# An antibody Fv against a helical face of a TolC family protein

The starting design is an antibody Fv that sits on a helical, glutamate-rich stretch of a TolC family protein from Duncaniella, possibly a single domain of it. All structures and outcomes here are computed, so statements about binding describe the quality of a modelled interface that no experiment has tested.

Target sequence: GSDRINKLVKSDSFTYSIAPKLSWTLFDGFSRRNAVTSAKEQMLMGIDAYNLTVMTAYTEVENAMEAYNAALESMELNREVFIQSREAFDISMEQYKQGLTVFTNVVNAQIDWLNCANSLVAAHGDALIALVDLYKALGGAPQ

Starting design: VH: EVQLQQSGAELVKPGASVKLSCTASGFTITGYYMHWVKQRPEQGLEWIGRINVETGYIKYDPKFQGKATITADTSSNSAYLQLSSLTSEDTAVYYCSRAERLLGADYWGQGTLVTVSA VL: DIQMTQSPSSLSASLGGKVTITCKASQDIAKFLAWYQHKPGKGPRLLIHYASRLEPGIPSRFSGSGSGRDYSFSISNLEPEDIATYYCLQLYRGGTFGGGTKLEIK

Structure prediction before any mutation:
Amino acid sequence: GSDRINKLVKSDSFTYSIAPKLSWTLFDGFSRRNAVTSAKEQMLMGIDAYNLTVMTAYTEVENAMEAYNAALESMELNREVFIQSREAFDISMEQYKQGLTVFTNVVNAQIDWLNCANSLVAAHGDALIALVDLYKALGGAPQ
Amino acid sequence: EVQLQQSGAELVKPGASVKLSCTASGFTITGYYMHWVKQRPEQGLEWIGRINVETGYIKYDPKFQGKATITADTSSNSAYLQLSSLTSEDTAVYYCSRAERLLGADYWGQGTLVTVSA
Amino acid sequence: DIQMTQSPSSLSASLGGKVTITCKASQDIAKFLAWYQHKPGKGPRLLIHYASRLEPGIPSRFSGSGSGRDYSFSISNLEPEDIATYYCLQLYRGGTFGGGTKLEIK
């Protein structure tokens, strides 16, 4: 939820989550009241609905931020695997030039390197998608 | 020469907060991860978290979420660890370290002893 | 959350001998594992990264291997300076140290 709302009720977050239900229950019990009382309670219900909408939008942005950060971390991990596979290929090629290995080993190392390259491109694409989703959450929040 | 100079020993009371510093020389922290590690007396090492100084992204071990706050200041070329609501379990040596990539930190500070005593 | 189980917790071995320390991860960590040497009063010293890559300046008598969840670290031709506590650290998701292995000579 909202960090500011959580700070205000941090010692009693259970109380905040109960308050909307309690207000709803009390509203049902007072539904027979005159028009002035009914208008006041409708305004209170509107305030509660606005607060829920704000908390939902904040949660959506927070989830999108976490997904983006996770995608960035995955991209960095895949980049490291790619770097290590390239080094393995470079080593196998040097060994082949020196007569210390067979060409099949160079080809296998090259295939592994290319597979790692494909994984890195996919991870980069996933990070871009997560970034677009974050922009949508920031600009596409419920009206 | 690459060095990480940590701030001096701290003696603090329970419930207080402390902010430890780790100043880099011989390199600029902007291109690095800065890690923080805890070691209580006669116990093993515990990873607290890291900051990617370039992006500002911070990752914490869940045990330290809410306890520890990691920051960095590129103008002072320093990383910081703030510990809040101190208890006797926070008495430990705290190390900072740097890493260029997610492979392991190659340079470490000398450690800062924090003692929490009534 | 990734757990690291390091074995044994302590070792005693003779000079010139060989010791092996293992770390088991709770999930596949894709070789994102480092090995550290830690002596009292000093910061940890990185020995091996990416499970098996020896750091510059570290003697070749130190070695590491493993993949997936299972990793090992060995010291051959033990010297008195090898008296220390050794730790694995996974870096695949955040960071998690193993429990450590205290190495004593004799």

Numbering runs sequentially along each chain. Heavy-chain Arg50 and Lys59 form salt bridges with target Glu73, heavy-chain Tyr33 hydrogen-bonds to target Glu76, and heavy-chain Arg101 pairs with target Glu80. Light-chain aromatics cover target Leu77, Val81 and Gln84. Each round mutates the best design so far, called the template.

## CDR-H2 and the light-chain flank

Round 1 makes heavy-chain R50Q, replacing an arginine that pairs with target Glu73. Predicted affinity falls sharply. The variant cannot be placed reliably on the target, but the likely cause is that neutral glutamine cannot supply the charge this acidic patch favors.

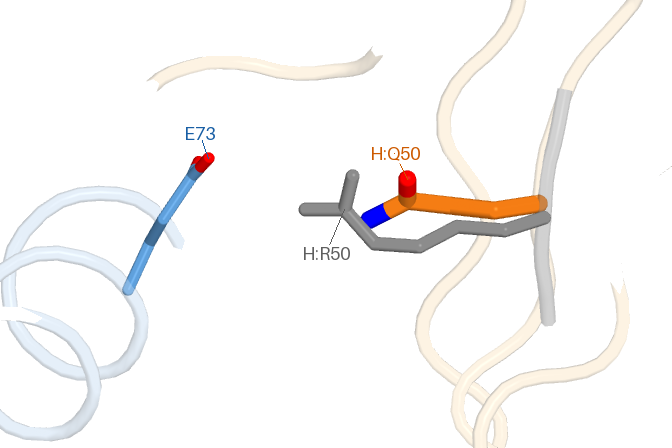
Heavy-chain R50Q near target Glu73, overlaid on the template's pose, with the old side chain gray, the new one orange and the target's residues blue. Dashes in these pictures mark polar contacts in a single prediction; a bond that most other predictions lack is treated as absent in the text.

Round 2 combines heavy-chain N52L with light-chain F32Y. The asparagine grazes target Glu76, while the phenylalanine lies against target Leu77, Glu80 and Val81. The pair is computed to be strongly unfavorable, and no dependable binding mode emerges. Either a lost polar group or a crowded new hydroxyl could be responsible.

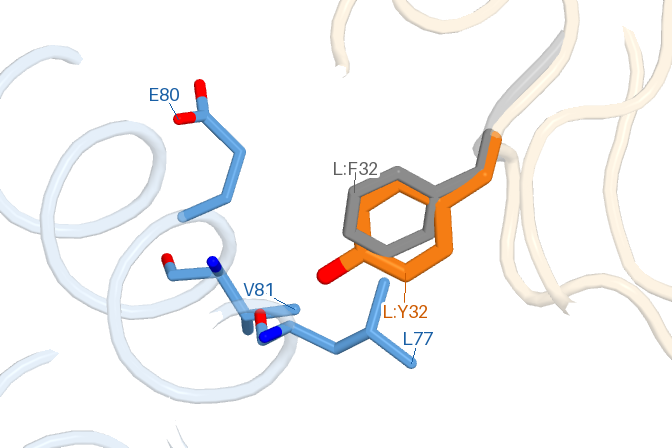
Light-chain F32Y overlaid on the template's pose, with target Leu77, Glu80 and Val81.

Round 3 tries light-chain A51T, at a position with no lasting target contact. Predicted affinity is essentially unchanged, and the template keeps alanine. Threonine does not engage the target either, which probably explains the indifference.

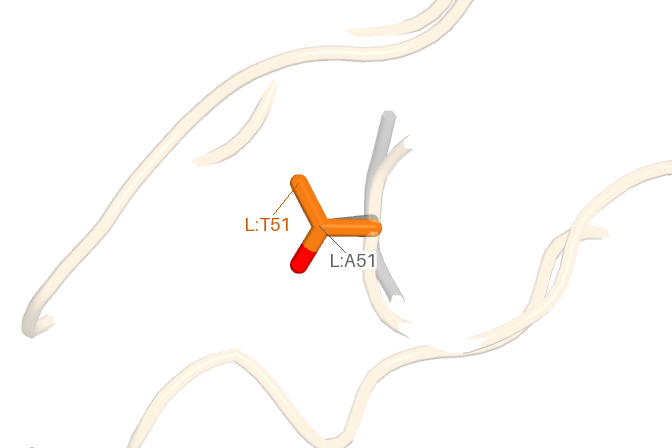
Light-chain A51T, with no target residue near enough to draw.

In round 4, heavy-chain Y57L replaces a tyrosine that rests on target Asn69. Predicted affinity rises, and this variant becomes the template. Leucine keeps that contact and adds target Leu72 and Glu73, suggesting that a branched aliphatic side chain fits the helix better than a ring. Heavy-chain Arg50 also gains a salt bridge to target Glu76, while heavy-chain Arg101 reaches target Ile83 and pairs with Glu87.

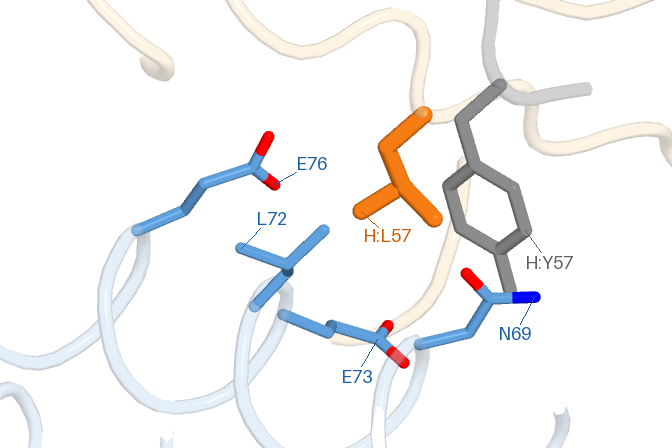
Heavy-chain Y57L beside target Asn69, Leu72, Glu73 and Glu76.

Round 5 makes heavy-chain L57T, changing the leucine that now spans target Asn69, Leu72 and Glu73. The mutation is computed to be unfavorable, so leucine stays. Threonine only brushes target Asn69 and Leu72, and is probably too short and polar to cover this patch. Heavy-chain Lys59 also loses its packing against target Glu73, and heavy-chain Arg101 its bridge to target Glu87.

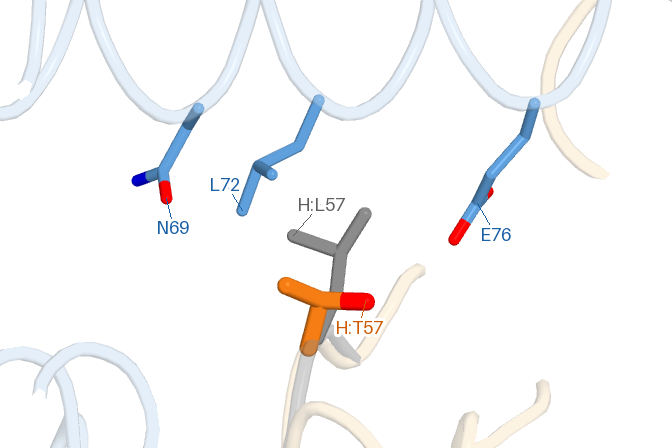
Heavy-chain L57T in the variant's pose, with target Asn69, Leu72 and Glu76.

## CDR-H3 and the surrounding loops

Round 6 introduces heavy-chain R101H. The arginine forms salt bridges with target Glu80 and Glu87 and leans on Ile83. The change is computed to be favorable and is carried forward. Histidine hydrogen-bonds to target Glu80 and lies against both it and Ile83. The Fv shifts, so that heavy-chain Tyr33 moves its hydrogen bond from target Glu76 to Glu80, and heavy-chain Leu57 trades target Asn69 for Glu76. The compact ring may allow a closer fit around target Glu80 that outweighs the lost salt bridges.

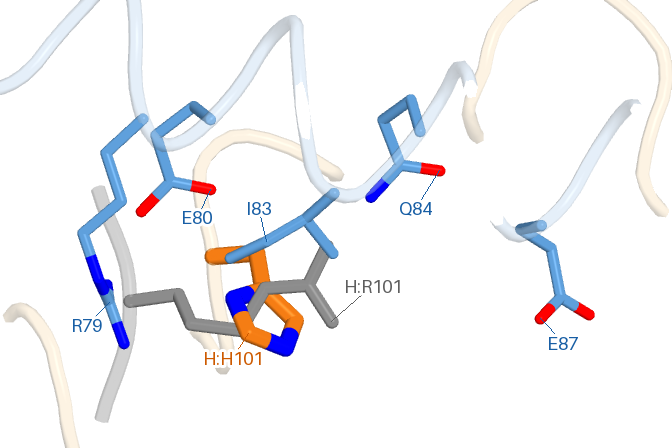
Heavy-chain R101H among target Arg79, Glu80, Ile83, Gln84 and Glu87.

Round 7 pairs heavy-chain L103I with light-chain R93P. The leucine now sits against target Gln84, and the arginine just reaches target Leu77. Predicted affinity falls steeply. The Fv adopts a different pose, in which isoleucine skims target Glu80 and proline makes no persistent contact. This round alone cannot separate the two mutations.

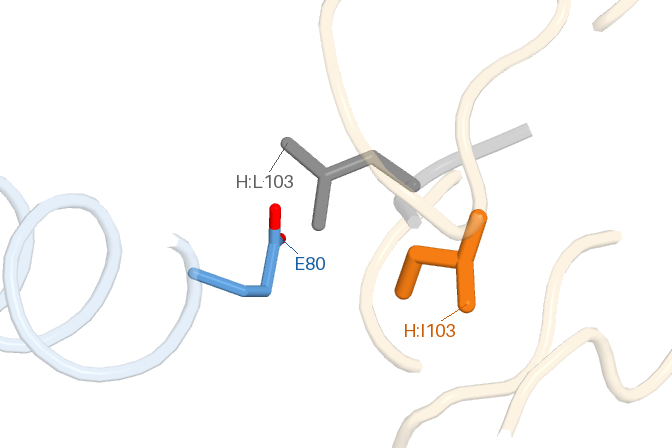
Heavy-chain L103I in the variant's pose, with target Glu80.

Round 8 makes light-chain E55Q and R93P. The glutamate has no regular partner on the target, and the arginine has only its glancing contact with target Leu77. This combination is computed to be highly unfavorable. Neither new residue engages the target, yet the pose shifts: heavy-chain Tyr33 lets go of target Glu80, and heavy-chain Leu57 of target Glu76. Suspicion falls on the proline shared with the previous round.

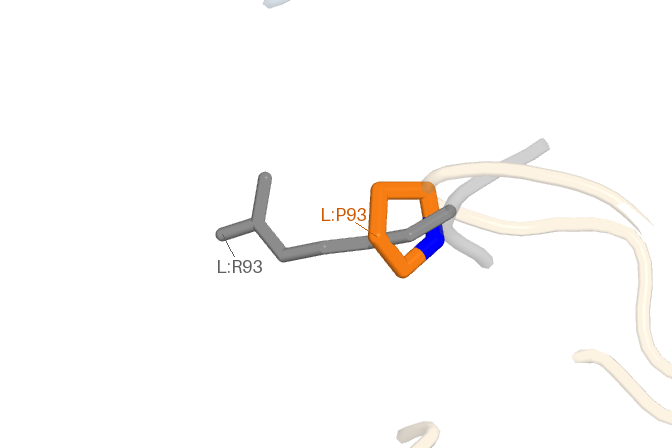
Light-chain R93P in the variant's pose, with no target residue within drawing range.

Round 9 tests heavy-chain R50Y with light-chain Y50F. The arginine pairs with target Glu76, and the tyrosine lies on target Gln84. The result is a large fall in predicted affinity. The new phenylalanine still covers target Gln84, but the new tyrosine hardly reaches target Glu76, and in the shifted pose heavy-chain Tyr33 returns from target Glu80 to Glu76. Given round 1, the lost positive charge is the likelier cause, though the light-chain mutation may contribute.

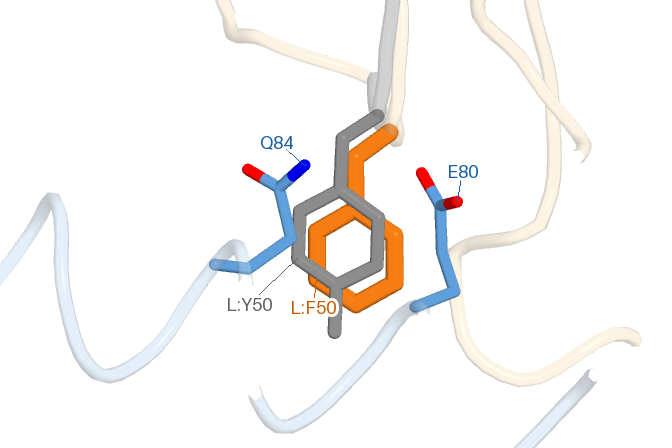
Light-chain Y50F in the variant's pose, with target Glu80 and Gln84.

Round 10 takes light-chain R93P alone, replacing the arginine at the edge of target Leu77. Predicted affinity falls a long way, and the variant has no trustworthy pose. Proline is therefore damaging by itself and could account for rounds 7 and 8. So faint a contact does not explain the loss; proline may instead distort the CDR-L3 backbone next to light-chain Tyr92, which rests on target Leu77.

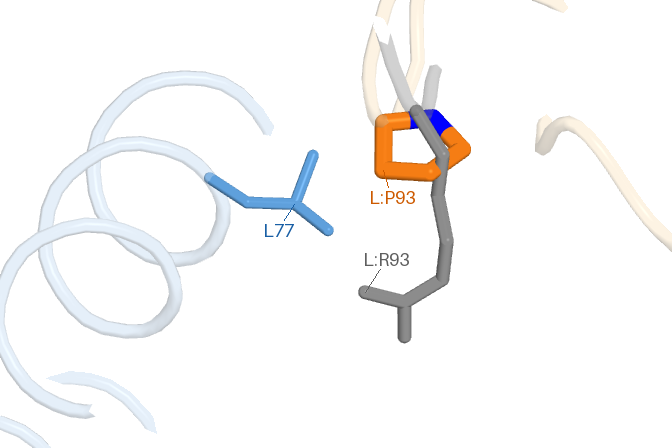
Light-chain R93P overlaid on the template's pose, with target Leu77.

## CDR-H3 around target Glu80

Round 11 makes heavy-chain L102F. This leucine lies against target Glu80 and hydrogen-bonds to it through the backbone. The mutation is computed to be very unfavorable. Phenylalanine settles on target Glu76 and Leu77 instead, heavy-chain Tyr33 loses target Glu80, and heavy-chain Arg50 switches from target Glu76 to Glu73. Although some new packing appears, the larger ring seems to disrupt the hydrogen bonds around target Glu80.

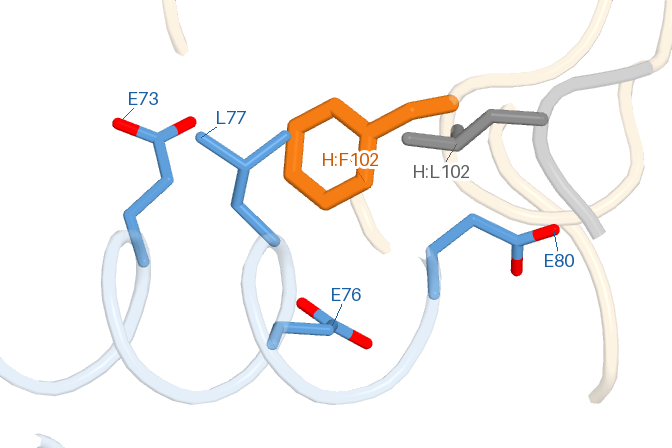
Heavy-chain L102F with target Glu73, Glu76, Leu77 and Glu80.

Round 12 combines heavy-chain L102N with light-chain Y92K, changing the residues that meet target Glu80 and Leu77, respectively. Predicted affinity falls heavily, leaving no reliable pose to inspect. Both mutations put polar groups where there was nonpolar packing, a plausible cost that cannot be assigned to either alone.

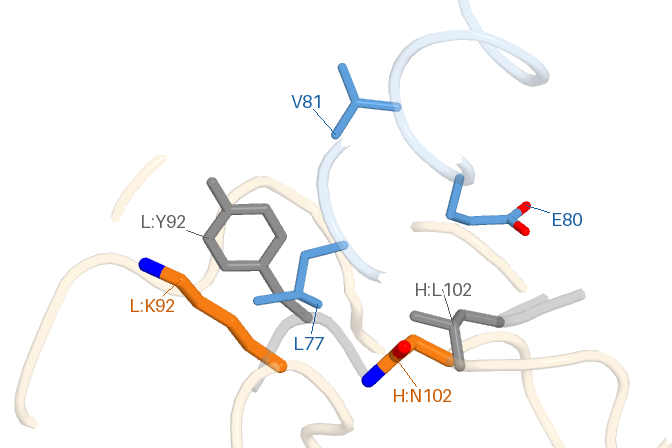
Heavy-chain L102N and light-chain Y92K with target Leu77, Glu80 and Val81.

Round 13 brings together heavy-chain E100K and L103I. The glutamate makes no consistent target contact, and the leucine rests on target Gln84. Predicted affinity rises, and both mutations enter the template. Lysine lightly touches target Glu80, while isoleucine keeps the contact with target Gln84. Reversing a negative charge near so acidic a surface may help, although neither mutation is tested alone. The result also supports proline as the problem in round 7.

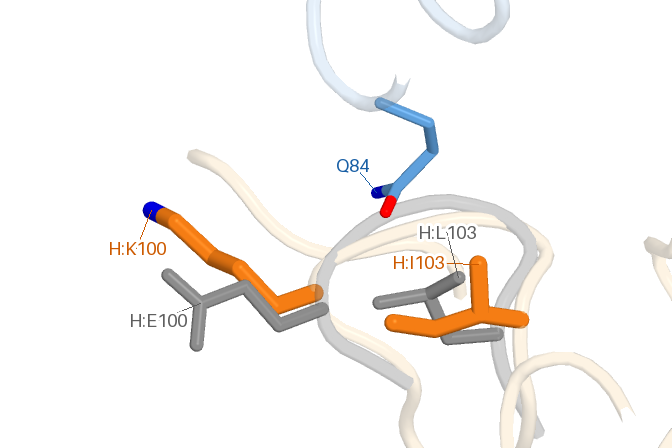
Heavy-chain E100K and L103I in the variant's pose, with target Gln84.

Round 14 makes heavy-chain H101R, replacing the histidine that hydrogen-bonds to target Glu80 and contacts Ile83. This reversion is computed to be unfavorable, so histidine stays. Arginine still touches both residues but lacks the hydrogen bond. The pose shifts, returning heavy-chain Tyr33 to its bond with target Glu76 and heavy-chain Leu57 to target Asn69. This mirrors round 6 and suggests that heavy-chain position 101 helps set where the Fv sits along the helix.

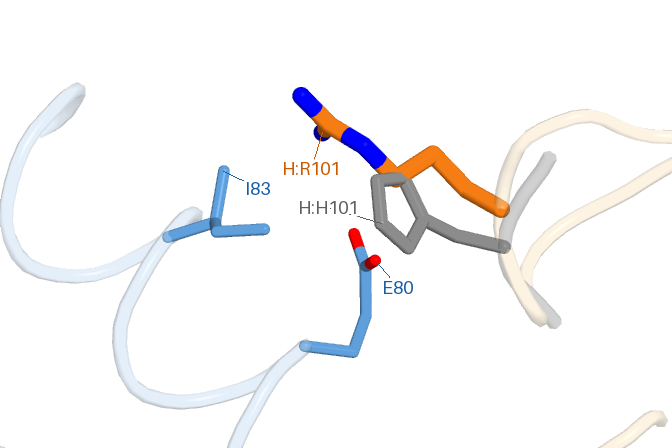
Heavy-chain H101R in the variant's pose, with target Glu80 and Ile83.

## The whole interface

The best design is the template from round 13, carrying heavy-chain Y57L, E100K, R101H and L103I with an unchanged light chain. Its interface is modelled with confidence, and its predicted affinity is far above that of the start.

Final design: VH: EVQLQQSGAELVKPGASVKLSCTASGFTITGYYMHWVKQRPEQGLEWIGRINVETGLIKYDPKFQGKATITADTSSNSAYLQLSSLTSEDTAVYYCSRAKHLIGADYWGQGTLVTVSA VL: DIQMTQSPSSLSASLGGKVTITCKASQDIAKFLAWYQHKPGKGPRLLIHYASRLEPGIPSRFSGSGSGRDYSFSISNLEPEDIATYYCLQLYRGGTFGGGTKLEIK

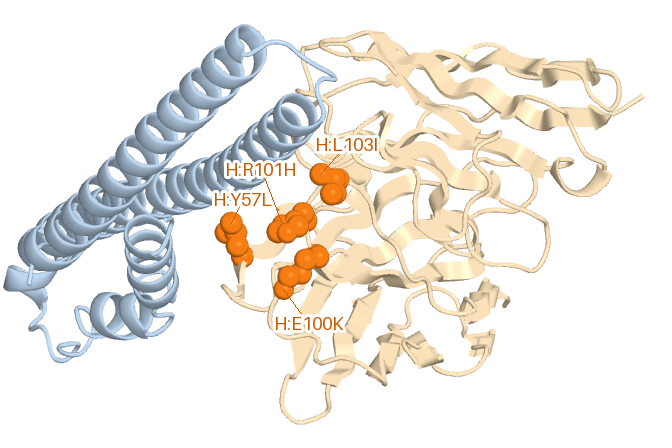
The final complex, with the target pale blue, the binder pale orange and the side chains that differ from the start as orange spheres.

The predictions favor a binder that meets the target's row of glutamates with positive charges and hydrogen-bond donors. Heavy-chain Lys59 pairs with target Glu73, and heavy-chain Arg50 and Asn52 engage target Glu76. Target Glu80 is held by heavy-chain Tyr33, His101 and the Leu102 backbone, with Lys100 nearby. Fit matters alongside charge, since histidine is preferred to arginine at heavy-chain position 101.

Around this polar core, the favored design packs heavy-chain Leu57 against target Leu72, heavy-chain Ile103 against target Gln84, and the light-chain aromatics Phe32, Tyr50 and Tyr92 across target Leu77, Val81 and Gln84. The predictions argue against removing the charge of heavy-chain Arg50, using threonine or tyrosine at heavy-chain position 57, enlarging heavy-chain Leu102 to phenylalanine, or placing proline at light-chain position 93.